Designing a minibinder against a Rhodospirillales acetyltransferase

A tryptophan on a loop is the most distinctive residue of this site on an acetyltransferase from Rhodospirillales. Charged side chains lie around it, and a neighboring patch offers leucines and a tyrosine. All structures here are computed, and each change in binding is a model's prediction rather than a measurement.

The target sequence: MSVILETRNMILRPFDPSVDVAVFQRIYGDPVTMEHMNGAKSAEAARLSVERKAAKWASQGYGLWCVIDRASGAAIGHCGLDLLEPLGEVEVAYLIDRPFWGRGLATEAVRASIEWGFAQLGLDHIIAISEPENPASMAVMAKAGMRRANQVTVWGRPFIRWVITSKEEAQS

The starting 76-residue binder: VWRSSDDRYPDGDEADETPQDRKHREAQDANDLALADPGNPELAREAIRLYRELFPDNPQLDRIQSAQLQAILAAQ

Backbone model:
């Protein structure tokens, strides 16, 4: 069963490898877009990433959505919720294709994902992690209503951990 | 050599799986098997056991990751 989330400017739908692989090979293959995602992916790595994202919806009933720009109908990135394995916490994560930056789309998608997670999954809190070198991500998290909480080490690297509770989200 | 499936995982030709990484992978694999074969409730019990070993005393995770597995057990 497909879970679809609609926002003002976007449609968030589960990944479909039969139509998404080619476009995400381009998106994930751009080193500027992927600067804070461990760099550009090979065509095979991008295909596997799309397949894994699609599979998570089947296995756990939530995941990262493919983000569709309403105006063009094009896939422009991903956003949604996932278990951040090393911390055992549910995180919100996003990536938007570079031509679509500067329009508030990341914040819009992140806010919608957080709202969905609290409403549909009954989460107590949601986290995000941002590299200290990624001020754009930190601005997105702050605009989405998250608090800067602490630093964590994940995959041997430092990140800023952001938190929002269901109570805090209801008050925003 | 094990590699995380997370897009943000740093490149490492020979990074070894930590014990925690292995436990998480095993829990995820067990979950997938249980969802693929809901007529075998032992698969759901095993997946739940592995998640609880991985993240003991984590009620949010129990609710979210185990909800589908618990539904399989309740439907017997």
């Amino acid at each position: 069963m497909s879970v679809i989330l609609e926002t003002r400017n976007m449609i968030l739908r589960p990944f479909d490898p039969s139509v998404d692989v080619a476009v995400f090979q381009r998106i994930y293959g751009d080193p500027v877009t992927m600067e804070h995602m461990n760099g550009a992916k090979s065509a095979e790595a991008a295909r596997l990433s799309v397949e894994r994202k699609a599979a998570k919806w089947a296995s756990q009933g939530y995941g990262l959505w493919c983000v569709i720009d309403r105006a063009s109908g094009a896939a422009i990135g991903h956003c949604g919720l996932d278990l951040l394995e090393p911390l055992g916490e549910v995180e919100v994560a996003y990536l938007i294709d570079r031509p679509f930056w500067g329009r508030g789309l990341a914040t819009e998608a992140v806010r919608a994902s957080i709202e969905w997670g609290f409403a549909q999954l009954g989460l107590d809190h949601i986290i995000a992690i941002s590299e200290p070198e990624n001020p754009a991500s930190m601005a997105v998290m702050a605009k989405a209503g998250m608090r800067r909480a602490n630093q964590v080490t994940v995959w041997g690297r430092p990140f800023i951990r952001w938190v929002i509770t269901s109570k805090e989200e209801a008050q925003s | 050599v094990w590699r995380s499936s997370d897009d943000r995982y740093p490149d490492g030709d020979e990074a070894d799986e930590t014990p925690q990484d292995r436990k998480h992978r095993e829990a995820q694999d067990a979950n997938d098997l249980a969802l693929a074969d809901p007529g075998n409730p032992e698969l759901a019990r095993e997946a739940i056991r592995l998640y609880r070993e991985l993240f003991p005393d984590n009620p949010q995770l129990d609710r979210i990751q185990s909800a589908q597995l618990q539904a399989i057990l309740a439907a017997q």

That tryptophan is the target's W155, and the binder's loop residues D6, R8, Y9 and P10 lie against it. In the same loop, D7 forms salt bridges with target K41 and K53, and R8 forms one with target E91. The binder's first helix passes target E85 and S59, while its third meets target Y62, L83 and L123. Each step alters the parent sequence, meaning the best design so far, and is compared with it.

1. N to P at position 58 ranks lower. The binder's N58, in a loop, hydrogen bonds to the backbone of target G88, whereas the proline variant cannot be placed reliably on the target. Proline restricts the backbone and may distort the approach to helix 3, so the missing bond need not be the cause. The parent sequence stays.

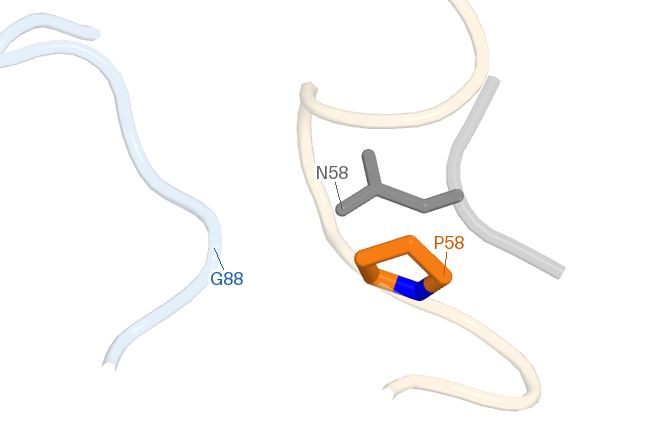
N to P at binder position 58 beside target G88, with the old side chain gray, the new one orange and target residues blue. Here and below, any dashes link polar atoms that lie close in one sampled model; the text goes by what most predictions agree on, which may be fewer bonds.

2. I to W at position 64 is predicted to bind worse, and is dropped. From helix 3, the binder's I64 rests against target Y62 and L123. With tryptophan, the binder's placement becomes uncertain. Both side chains are hydrophobic, so the likely difficulty is fitting a broad, rigid ring where a compact branched group sat.

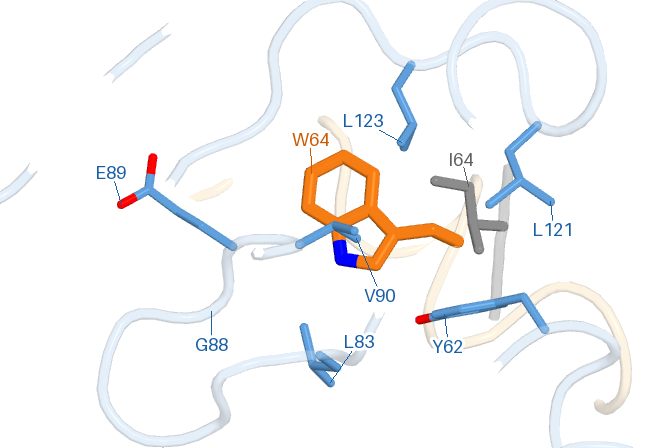
I to W at binder position 64, among target Y62, L83, V90, L121 and L123.

3. D to N at position 62 ranks higher and enters the parent sequence. Neither side chain at this helix 3 position holds a steady contact with the target. Nearby, binder Q65 gains a hydrogen bond to target Q60 and settles against target Y62, while the binder's own Q60 loses a bond to the backbone of target H125. Removing the charge may help indirectly, by adjusting how the helix sits.

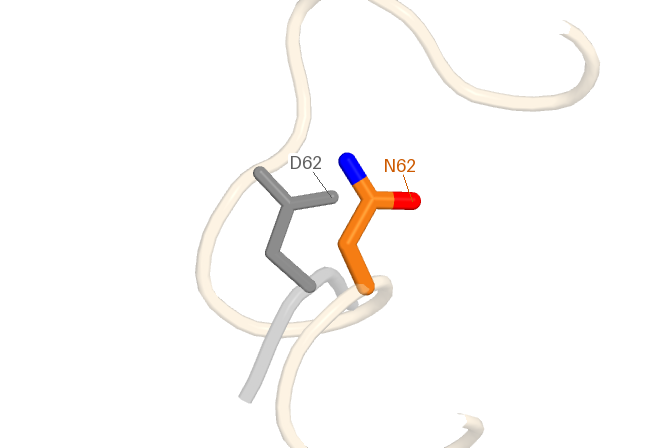
D to N at binder position 62, with no target residue near enough to draw.

4. Together, D to S at position 6, L to D at 35 and R to M at 63 rank far lower. In the parent sequence, which is kept, D6 touches target W155 near the like-charged E91, L35 leans on target S59, and R63 hydrogen bonds to the backbone of target L121 and G122. The variant has no dependable binding arrangement. Serine might ease the repulsion, but aspartate puts charge at a packing contact and methionine cannot donate arginine's bonds. Their effects cannot be separated.

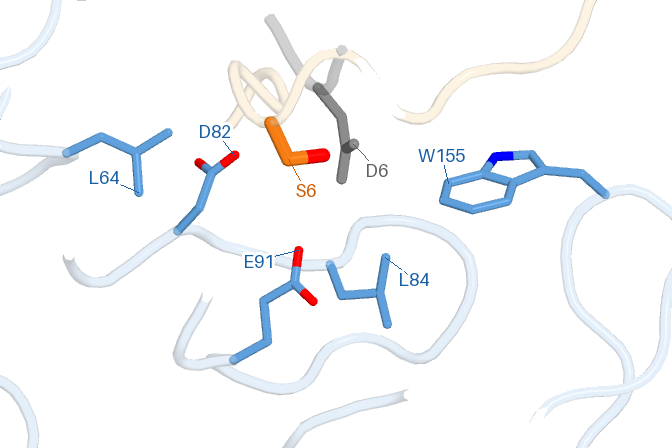
D to S at binder position 6, near target D82, L84, E91 and W155.

5. Predicted binding is much worse with R to Q at position 8, D to N at 11 and L to F at 61, so none is kept. The binder's R8 lies along target M37, I129 and W155 and pairs with E91. D11 only grazes target A45, and L61 touches target L83 and G88. How the variant docks is unclear. Glutamine's lack of charge is a plausible cause, though the bulkier phenylalanine or the change at 11 could also contribute.

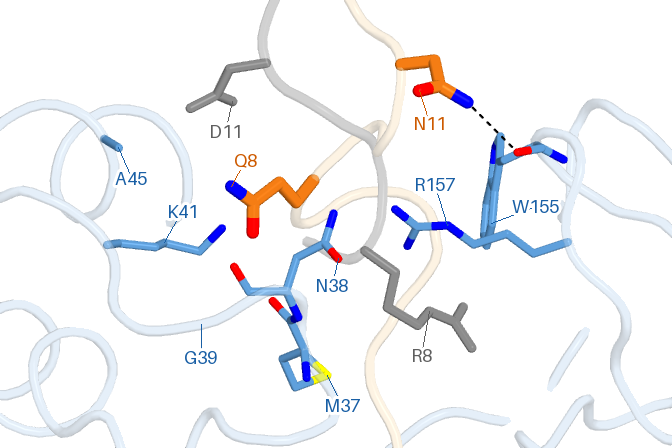
R to Q at binder position 8 and D to N at 11, with target M37, N38, K41, A45 and W155.

6. D to S at position 11, N to Y at 58 and Q to N at 60 rank far lower, leaving the parent sequence unchanged. Besides D11's faint contact and N58's bond to target G88, the set affects binder Q60, which touches target L123 and bonds to the backbone of D124. No trustworthy complex emerges. Asparagine may be too short at 60, or tyrosine too large at 58.

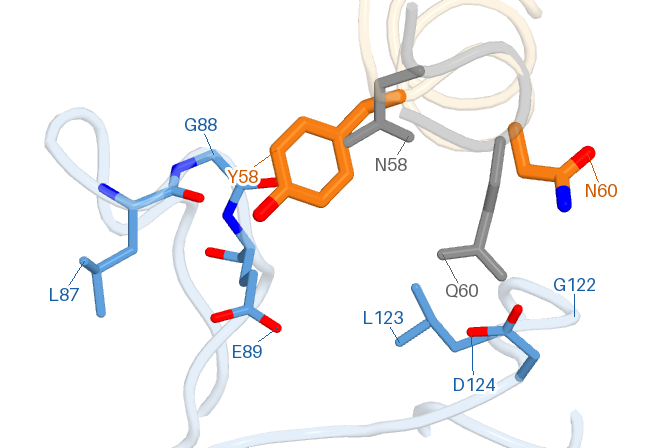
N to Y at binder position 58 and Q to N at 60, overlaid on the parent's pose near target G88, L123 and D124.

7. The combination of D to S at position 6, D to K at 11 and Q to R at 65 is predicted to bind far worse and is discarded. Binder Q65 hydrogen bonds to target Q60 and Y62, and D6 adjoins target W155, but the variant's contacts cannot be read with confidence. Arginine may fit poorly in glutamine's place, and the loop also loses two negative charges near a lysine-bearing surface.

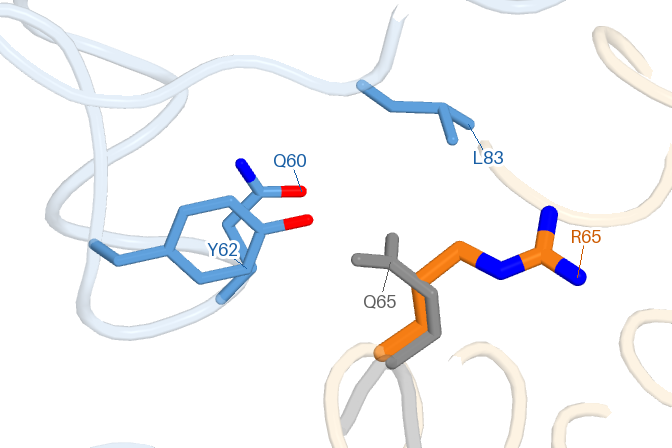
Q to R at binder position 65, beside target Q60, Y62 and L83.

8. With S to H at position 5, R to Q at 8 and Q to M at 68, the design ranks far lower, and the parent sequence stands. Binder S5 touches target R52 and bonds to K56, while Q68 bonds to the backbone of target A58 and S59. The variant finds no convincing position. Both sets that replace R8 fare badly, which suggests that its salt bridge matters without isolating it.

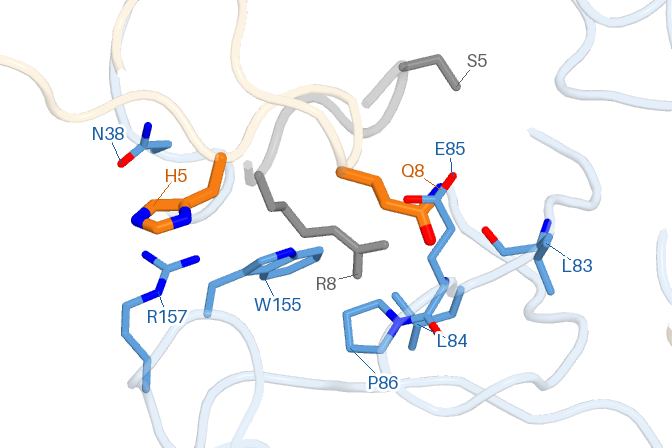
R to Q at binder position 8 and S to H at 5, overlaid on the parent's pose with target N38, E85, W155 and R157.

9. Q to K at position 28 is predicted to bind better and is carried forward. The binder's Q28, on helix 1, just brushes target E85, and the lysine shows no steady contact in this model. Attraction to the glutamate is possible, but the contacts do not explain the gain.

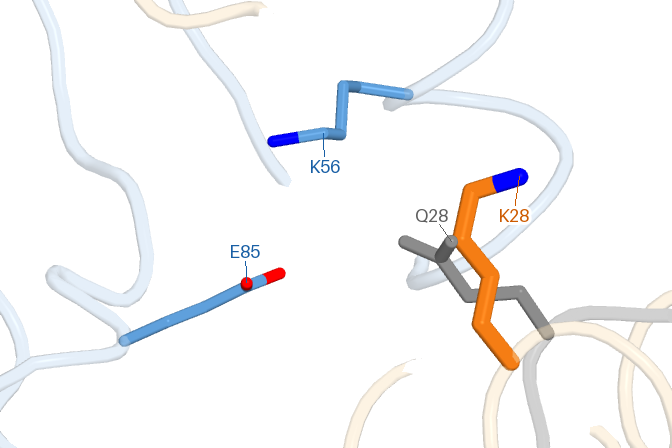
Q to K at binder position 28, near target K56 and E85.

10. Q to M at position 65 ranks far lower. The binder's glutamine sits against target Y62 and hydrogen bonds to both it and target Q60. With methionine, the docking is no longer well defined. The two side chains are similar in size, so the amide's bonding is probably what this spot needs. Q65 stays.

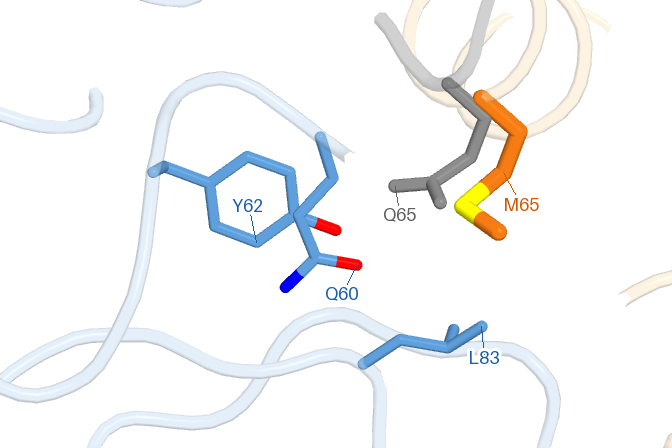
Q to M at binder position 65, facing target Q60, Y62 and L83.

11. D to N at position 11, now alone, ranks lower and is set aside. The binder's aspartate makes only glancing contact with target N38. Asparagine nestles against that residue and bonds to its side chain and backbone, and binder P10 gains contact with target W155. These added contacts do not explain the decline, which may instead reflect the lost negative charge.

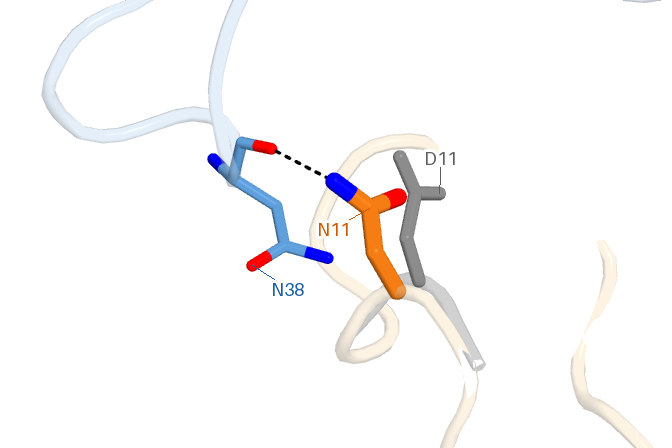
D to N at binder position 11, next to target N38.

12. Binding is also predicted to be worse with D to S at position 11. Serine skims target N38 much as aspartate does. Farther off, binder L61 gains contact with target G88, R63 gains a bond to the backbone of target G122, and Q68 trades a backbone bond from target S59 to G61. Two neutral replacements now rank lower, hinting that charge matters here. D11 remains.

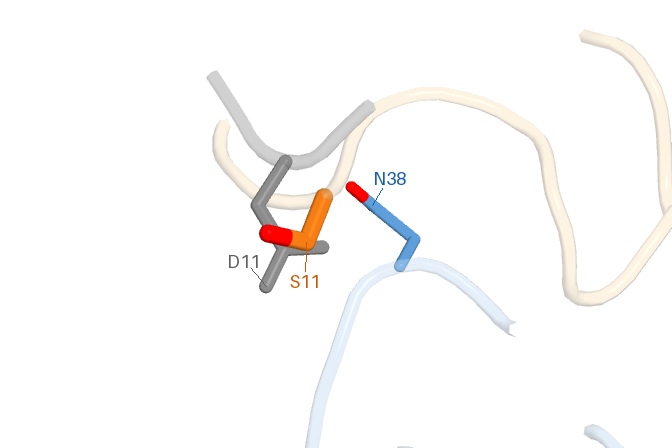
D to S at binder position 11, next to target N38.

13. N to S at position 58, Q to R at 68 and L to V at 69 rank higher, and all three join the parent sequence. Binder N58 by now scarcely reaches target G88, and serine has no steady contact, nor does either residue at 69. R68 keeps glutamine's contact with target Q60 and its bond to the backbone of A58, loses the bond to S59, and reaches target M1. Binder L61 leaves target L83. Arginine's longer reach may help, but no single substitution can take the credit.

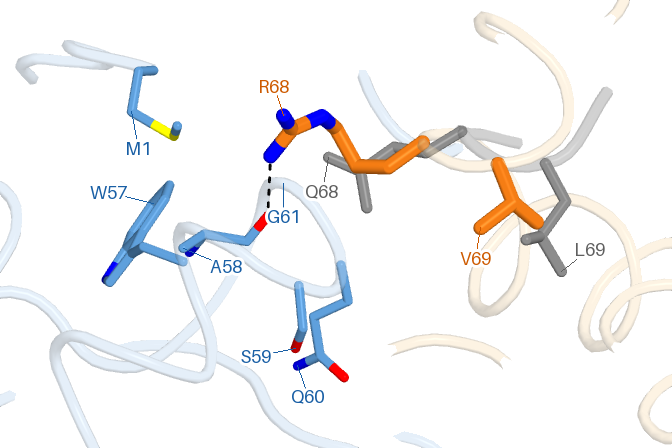
Q to R at binder position 68 and L to V at 69, with target M1, A58, S59 and Q60.

14. D to N at position 16 ranks lower and is not adopted. Neither residue at this loop position touches the target consistently. Elsewhere, binder L61 regains target L83, and binder D21 comes close to the like-charged target E85. That repulsion could contribute, but any effect of the substitution appears indirect.

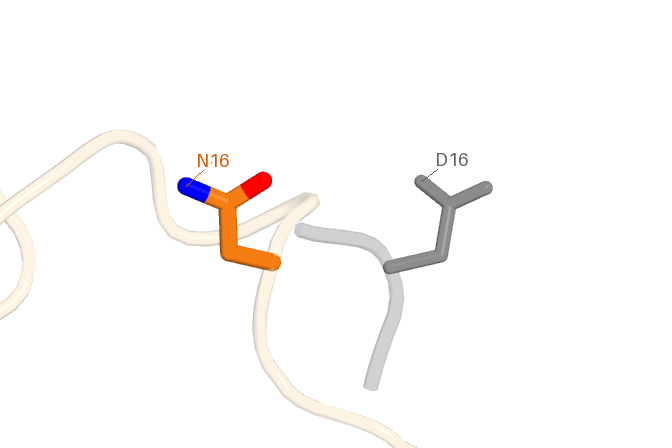
D to N at binder position 16, with no target residue near enough to draw.

15. H to V at position 24, K to S at 28 and Q to L at 65 are predicted to bind far worse. Valine keeps histidine's contact with target E85, but serine loses the salt bridge that K28 makes to it in the current parent sequence. Leucine gives up the bonds to target Q60 and Y62 and only lightly meets Y62 and L83. Binder F55 gains contact with target G88, and R63 loses its bond to target L121. The loss at 65 echoes step 10, though the other substitutions may share the blame. None is kept.

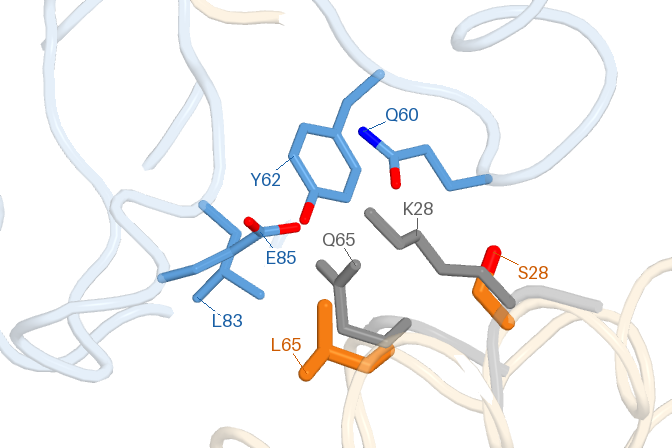
Q to L at binder position 65 and K to S at 28, with target Q60, Y62, L83 and E85.

The best design is the one from step 13, carrying K28, S58, N62, R68 and V69. It ranks far higher than the start, and its interface is predicted with confidence.

The final sequence: VWRSSDDRYPDGDEADETPQDRKHREAKDANDLALADPGNPELAREAIRLYRELFPDSPQLNRIQSARVQAILAAQ

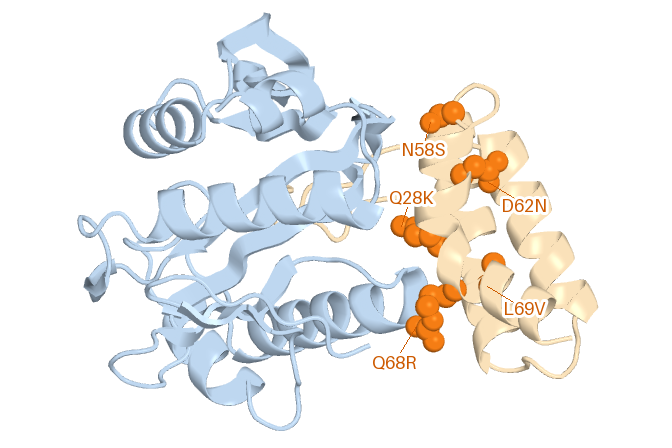
The final complex, with the target pale blue, the binder pale orange and side chains that differ from the start as orange spheres.

Against this target, the predictions favor a charged loop beside W155. Binder D7 pairs with target K41 and K53, and R8 lies on W155 while pairing with E91, although neither is tested alone. Aspartate is preferred at binder position 11, and a lysine at 28 suits target E85.

On helix 3, the predictions favor a compact hydrophobic side chain at 64 against target Y62, L121 and L123, and glutamine at 65 to bond with target Q60 and Y62. A neutral asparagine is preferred at 62. Binder Q60 and R63 bond to the target's backbone, as does R68, whose support comes only from a combined step. The predictions argue against proline at 58, tryptophan at 64, nonpolar replacements at 65, and removing the negative charge at 11 or 16.